The starting design is a 117-residue nanobody modelled against a phage protein, where it sits across a group of helices and a loop that links two of them.

Target sequence: MSKENKVITLIVGENEITFEPNIVAYNSMINDMAMDNKVVPIVTYLRRIVQPASKSILDEWLKIPGAAMQIVEKVNAEYAPKLEIEIKN

Starting nanobody sequence: EVQLVESGGGLVQPGRSLTLSCAASGSITDMNIMGWYRQAPGKQRELVAAIHLDKTKYADSVKGRFTISRDNAKNSIYLQMNSLRPEDTALYYCARDKGLFSLEYYWGQGTQVTVSS

Residues are numbered sequentially along each chain, without an antibody numbering scheme. All structures and outcomes here are computed, and none has been tested by experiment.

Target Met35, in the loop, lies among binder Ile33, Tyr37, Leu47, Ala50 and Tyr105. Target Lys38 forms a salt bridge with binder Asp97 and hydrogen bonds with the CDR3 backbone at Gly99, Leu100 and Ser102. Binder Leu100, Phe101 and Leu103 cover mostly nonpolar side chains on and beside the target helices. Each variant is built on and compared with the reference, meaning the best design so far, and all edits are to the binder.

Met31Leu/Ile33Phe changes two CDR1 residues: Met31 grazes target Ile30, while Ile33 rests against target Met33, Ala34 and Met35. Predicted affinity increases, and this variant becomes the reference. Phe33 keeps the loop contacts and also reaches target Lys38, whereas Leu31 has no stable partner. Binder Leu47 loses contact with target Met35, as does binder Leu53 with target Asn31. The ring's broader surface may explain the gain, although neither edit is tested alone.

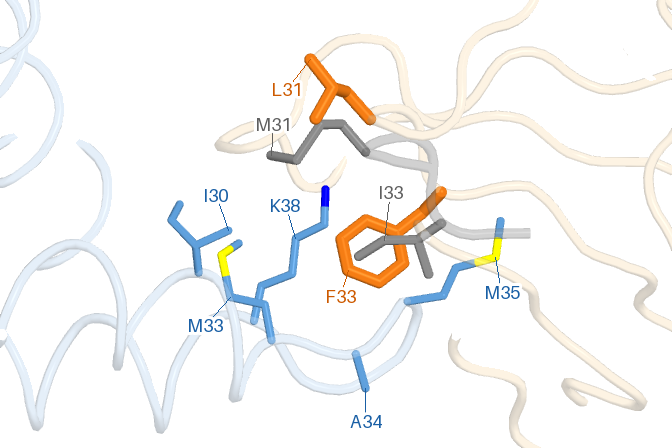
Met31Leu/Ile33Phe near target Ile30, Met33, Ala34, Met35 and Lys38, with old side chains gray, new ones orange and target residues blue. Here and below, any dashes link polar atoms that lie close in one sampled model; the text goes by what most predictions agree on, which may be fewer bonds.

Lys57His/Phe101Glu replaces a CDR2 lysine paired with target Asp36 and a CDR3 ring that now lies against target Met29, Met33, Ile42 and Val72. Predicted affinity decreases sharply. The binder cannot be placed reliably, so its new contacts are unknown. Burying a carboxylate in a nonpolar patch is probably costly, though the loss of Lys57 may contribute.

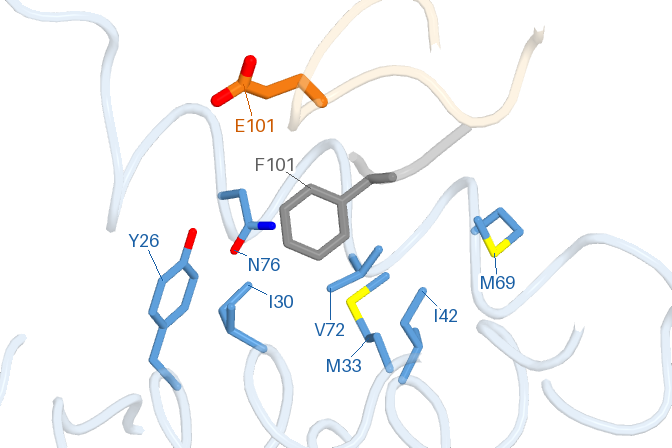
Phe101Glu laid onto the reference pose, near target Ile30, Met33, Ile42 and Val72.

Met34Val shortens a CDR1 residue that only brushes target Met35. Predicted affinity decreases. Val34 makes the same marginal contact, so the interface offers no explanation.

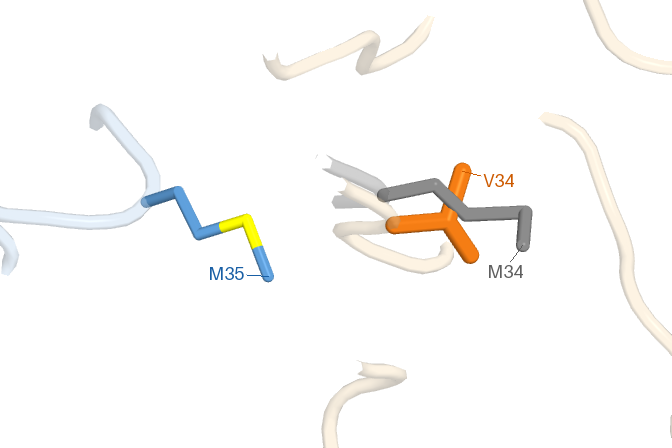
Met34Val beside target Met35.

Phe33Leu/Leu100Phe removes the ring spanning the target loop and Lys38, and adds one in CDR3, where Leu100 meets target Ile30 and Met33. The result is a large decrease in predicted affinity. Leu33 no longer reaches target Lys38, Phe100 keeps the leucine's contacts, and binder Leu53 regains target Asn31. Reduced coverage at position 33 or awkward bulk at position 100 could be responsible.

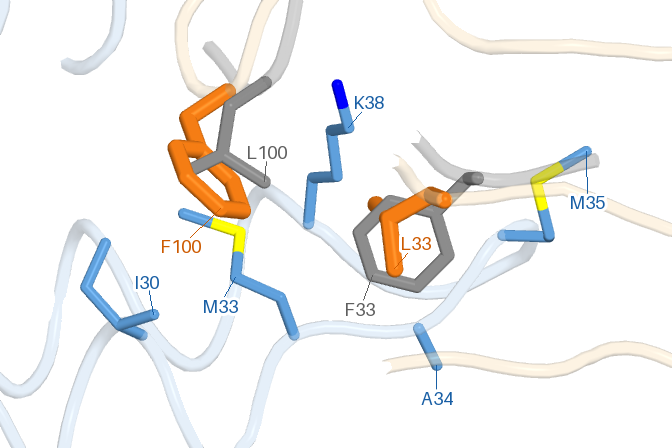
Phe33Leu/Leu100Phe with target Ile30, Met33, Ala34, Met35 and Lys38.

Lys55Tyr/Leu100Val alters a CDR2 lysine that hydrogen bonds to the backbone of target Asn31, along with the leucine covering target Ile30 and Met33. Predicted affinity decreases. Tyr55 finds no lasting contact, and Val100 loses target Ile30 while keeping Met33 and its backbone bond to Lys38. Each edit removes an interaction, so both plausibly contribute.

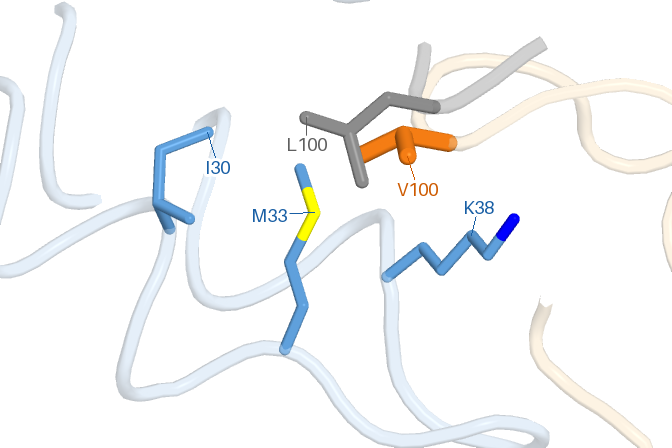
Leu100Val with target Ile30, Met33 and Lys38.

Asp97Lys reverses the charge of the CDR3 residue that pairs with target Lys38. Predicted affinity decreases steeply, and no dependable binding arrangement emerges. The likely cause is that a salt bridge gives way to repulsion between two lysines, just where the CDR3 backbone also grips the target.

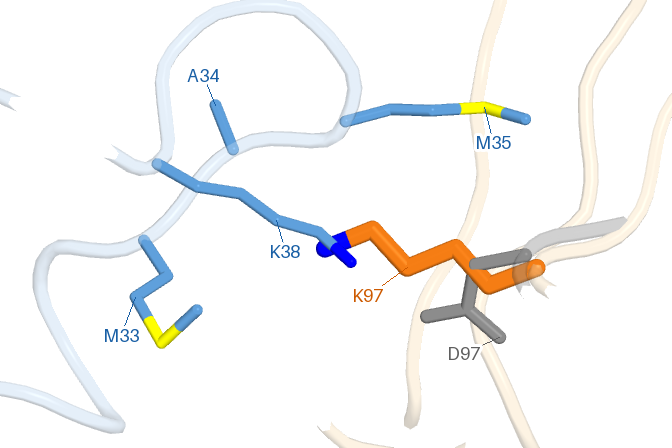
Asp97Lys laid onto the reference pose, near target Met33, Ala34, Met35 and Lys38.

In Met34Leu/Gly35Tyr, both original CDR1 residues make only glancing contact with target Met35. Predicted affinity decreases greatly. Leu34 has no steady partner, while Tyr35 presses against target Met35 and hydrogen bonds to its backbone. However, binder Tyr37 loses that methionine, binder Tyr105 loses its hydrogen bond to it, and binder Leu47 parts from target Asp36. The new ring appears to gain its contacts by displacing existing ones.

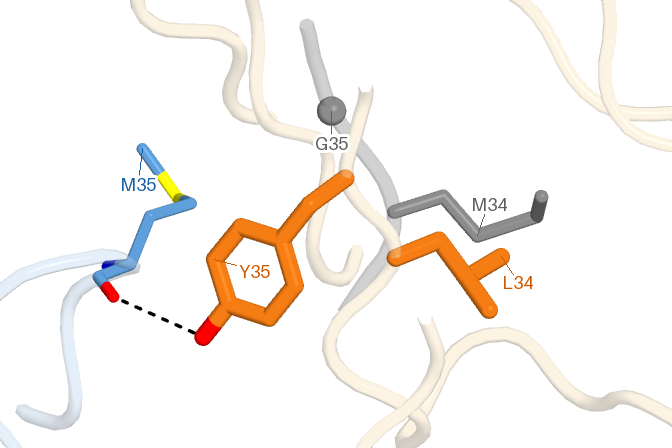
Met34Leu/Gly35Tyr beside target Met35.

Phe33Trp/Asp97Ile enlarges the ring over the target loop and replaces the acidic partner of target Lys38 with a hydrocarbon side chain. There is a large decrease in predicted affinity, and the binder's placement is uncertain. Losing the salt bridge could be enough, so little can be concluded about tryptophan.

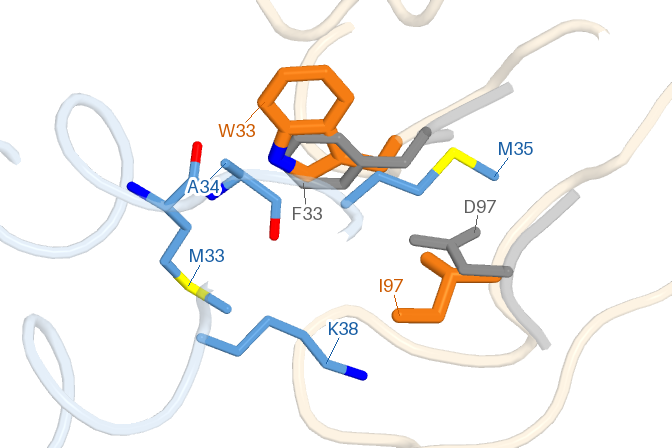
Phe33Trp/Asp97Ile with target Met33, Ala34, Met35 and Lys38.

Phe33Met/Leu100Val puts a flexible chain in place of the ring on the target loop and Lys38, and shortens the leucine on target Ile30 and Met33. Predicted affinity decreases. Binder Met33 retains the ring's partners and binder His52 gains contact with target Met33, but Val100 again misses target Ile30. That shared loss suggests valine is too short here, although it is never tested alone.

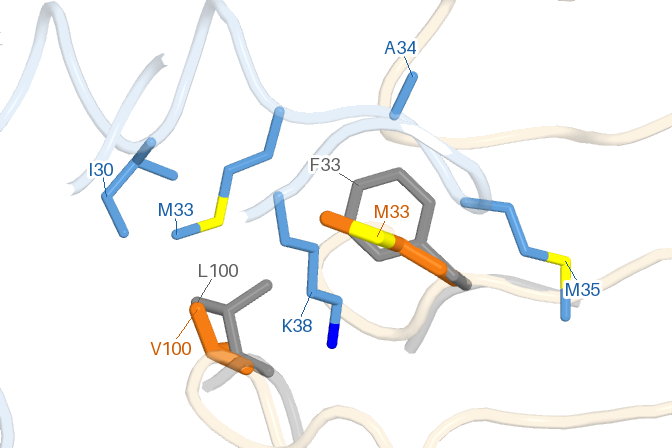
Phe33Met/Leu100Val with target Ile30, Met33, Ala34, Met35 and Lys38.

Gly35Arg/Asp97Tyr changes the glycine bordering target Met35 and the aspartate paired with target Lys38. Predicted affinity decreases sharply, with no trustworthy model of the complex. Arginine may crowd the methionine, and tyrosine cannot supply the negative charge that complements the lysine.

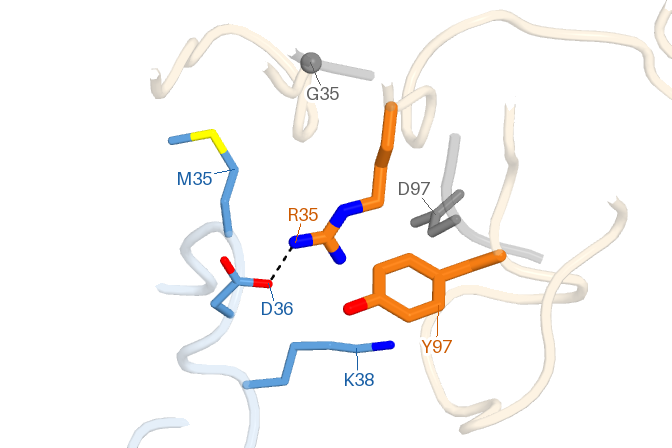
Gly35Arg/Asp97Tyr with target Met35, Asp36 and Lys38.

Phe33Ala/Gly99Ser trims the ring covering the target loop to a methyl group and adds a side chain to the CDR3 glycine whose backbone bonds to target Lys38. Predicted affinity decreases. Ser99 preserves that bond, but Ala33 touches only target Met35. Binder His52 gains a hydrogen bond to the backbone of target Ile30, and binder Lys57 settles against target Asp36. These additions apparently fail to offset the lost packing, though serine may carry its own cost.

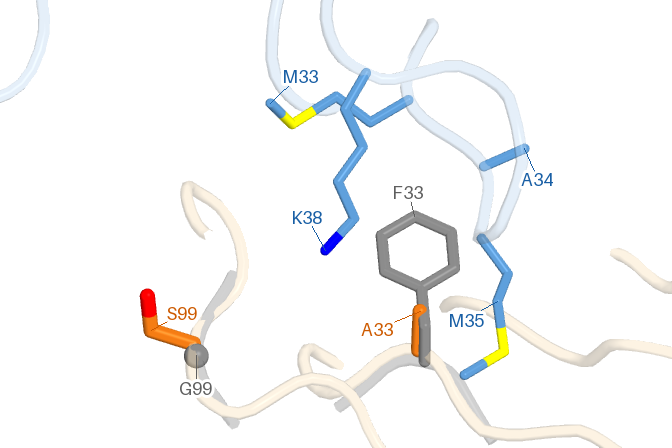
Phe33Ala/Gly99Ser with target Met33, Ala34, Met35 and Lys38.

Phe33Tyr/Leu100Phe adds a hydroxyl to the ring on the target loop and enlarges the residue against target Ile30 and Met33. A large decrease in predicted affinity follows. Both positions keep their partners, and Tyr33 adds a hydrogen bond to the backbone of target Met33, so the contacts do not explain the result. Both variants containing Phe100 fare very poorly, which casts suspicion on that edit without isolating it.

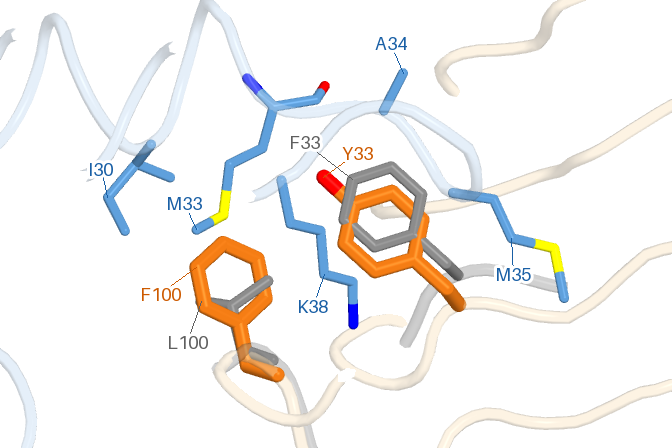
Phe33Tyr/Leu100Phe with target Ile30, Met33, Ala34, Met35 and Lys38.

Phe101Asp/Tyr105Ile replaces two CDR3 rings: Phe101 covers target Met29, Met33, Ile42 and Val72, while Tyr105 flanks target Met35 and bonds to its backbone. Predicted affinity decreases steeply, and the binder has no well-defined position. An acid again seems ill suited to the nonpolar patch, and isoleucine lacks the tyrosine's hydrogen-bonding hydroxyl.

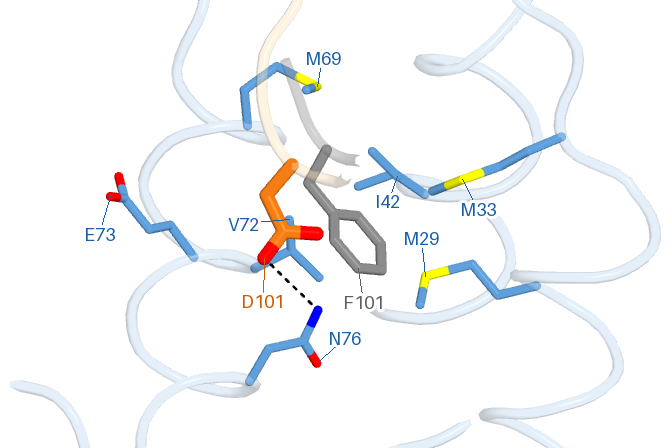
Phe101Asp among target residues including Met29, Met33, Ile42 and Val72.

Gly35Tyr, now on its own, changes the glycine at the edge of target Met35. Predicted affinity decreases greatly, and the complex cannot be modelled with confidence. This edit is therefore damaging even without Met34Leu. With the arginine variant, it suggests that glycine helps by leaving room for the target methionine.

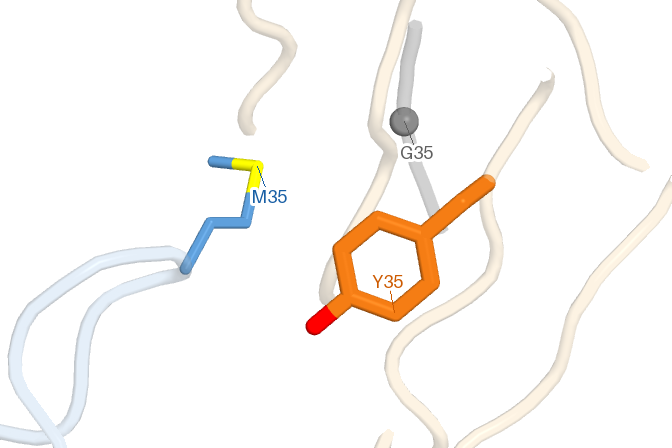
Gly35Tyr beside target Met35.

Phe101Tyr adds a hydroxyl to the ring lying on target Met29, Met33, Ile42 and Val72. Predicted affinity increases, and the edit joins Met31Leu/Ile33Phe in the reference. Tyr101 keeps target Met29 and Val72, exchanges Met33 and Ile42 for Glu73 and Asn76, and hydrogen bonds to Asn76. Tyrosine probably suits this site because its ring still covers nonpolar surface while its uncharged hydroxyl finds a partner at the polar rim.

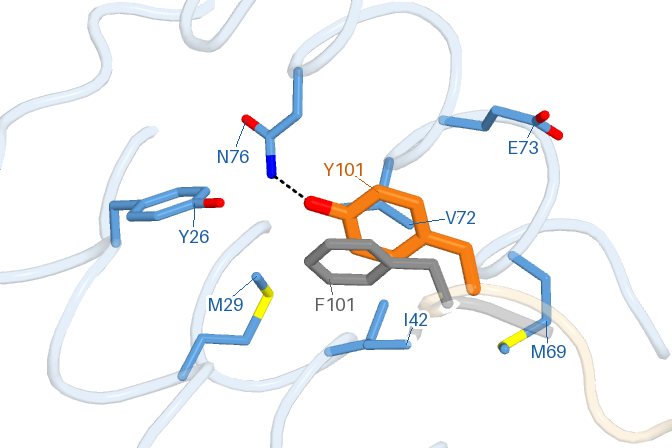
Phe101Tyr among target residues including Met29, Val72, Glu73 and Asn76.

His52Val/Ala95Ile changes a CDR2 histidine that skims target Ile30 and a CDR3 alanine that lightly touches target Met35. Predicted affinity decreases sharply. Val52 has no stable contact. Ile95 meets target Met35, but binder Tyr37 loses that methionine and binder Leu47 loses target Asp36. The same losses accompany Met34Leu/Gly35Tyr, suggesting that bulk at position 95 also pushes the loop out of place, though Val52 may share the blame.

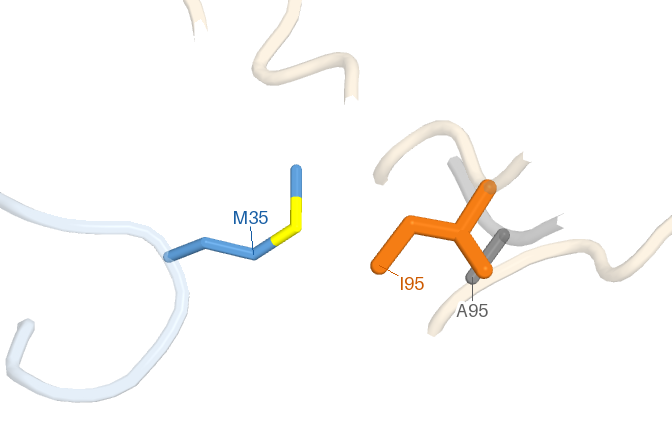
Ala95Ile beside target Met35.

Ala50Phe/His52Leu edits two CDR2 residues, the alanine against target Met35 and the histidine near target Ile30. Predicted affinity increases, and both edits enter the reference. Phe50 covers target Ala34 as well as Met35, while Leu52 remains marginal. Elsewhere, binder Asp30 forms a salt bridge with target Lys82, binder Leu47 regains target Met35, and binder Lys55 bonds to the backbone of target Ile30. Binder Lys57 loses its salt bridge with target Asp36, and binder Leu100 loses target Ile30. Wider coverage of the loop may drive the gain, but the two edits and the accompanying shifts cannot be separated.

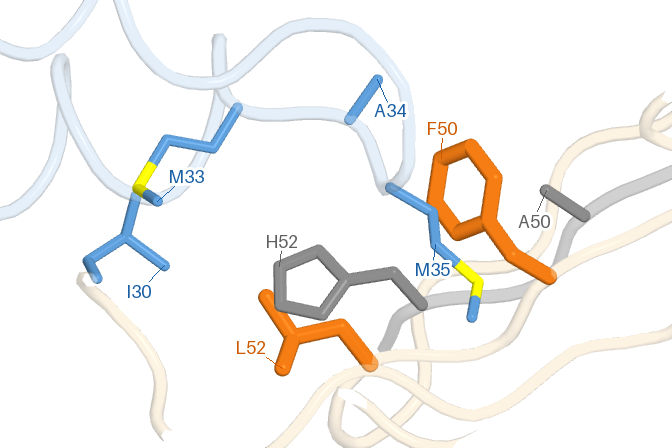
Ala50Phe/His52Leu with target Ile30, Met33, Ala34 and Met35.

The best design overall carries Met31Leu/Ile33Phe/Ala50Phe/His52Leu/Phe101Tyr. Its interface is modelled with confidence, and its predicted affinity shows a large increase over the start.

Final nanobody sequence: EVQLVESGGGLVQPGRSLTLSCAASGSITDLNFMGWYRQAPGKQRELVAFILLDKTKYADSVKGRFTISRDNAKNSIYLQMNSLRPEDTALYYCARDKGLYSLEYYWGQGTQVTVSS

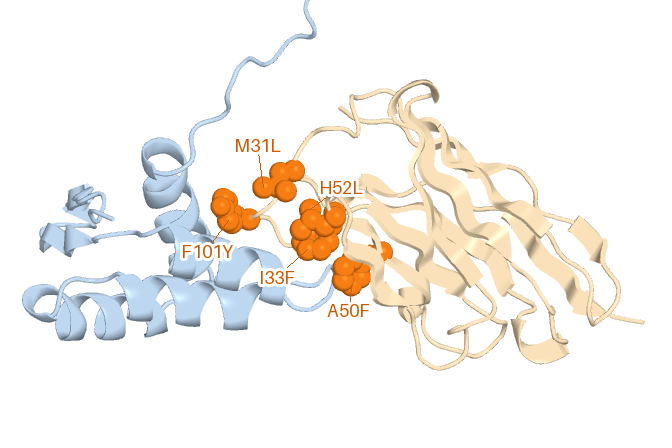
The whole final complex, with the target pale blue, the binder pale orange and side chains that differ from the start as orange spheres.

The predictions favor a binder that surrounds target Met35 without filling the space it needs. In the best design, binder Phe33, Tyr37, Leu47, Phe50 and Tyr105 provide aromatic and nonpolar walls, while Gly35 and Ala95 stay small. Target Lys38 is best met by an acid at binder position 97, supported by backbone hydrogen bonds from positions 99, 100 and 102. Along the helices, the favored binder has a medium-sized leucine at 100 and a tyrosine at 101 that reaches target Asn76. It also retains Lys55 for bonding to the target backbone and Leu103, which is never varied, for nonpolar packing.

The predictions argue against bulk at binder position 35 and a positive charge at 97. Paired edits also caution, less directly, against a neutral residue at 97, a larger one at 95, valine or phenylalanine at 100, and acids at 101. An added contact alone is a poor guide on this target, especially when it costs the binder its existing hold on the Met35 loop.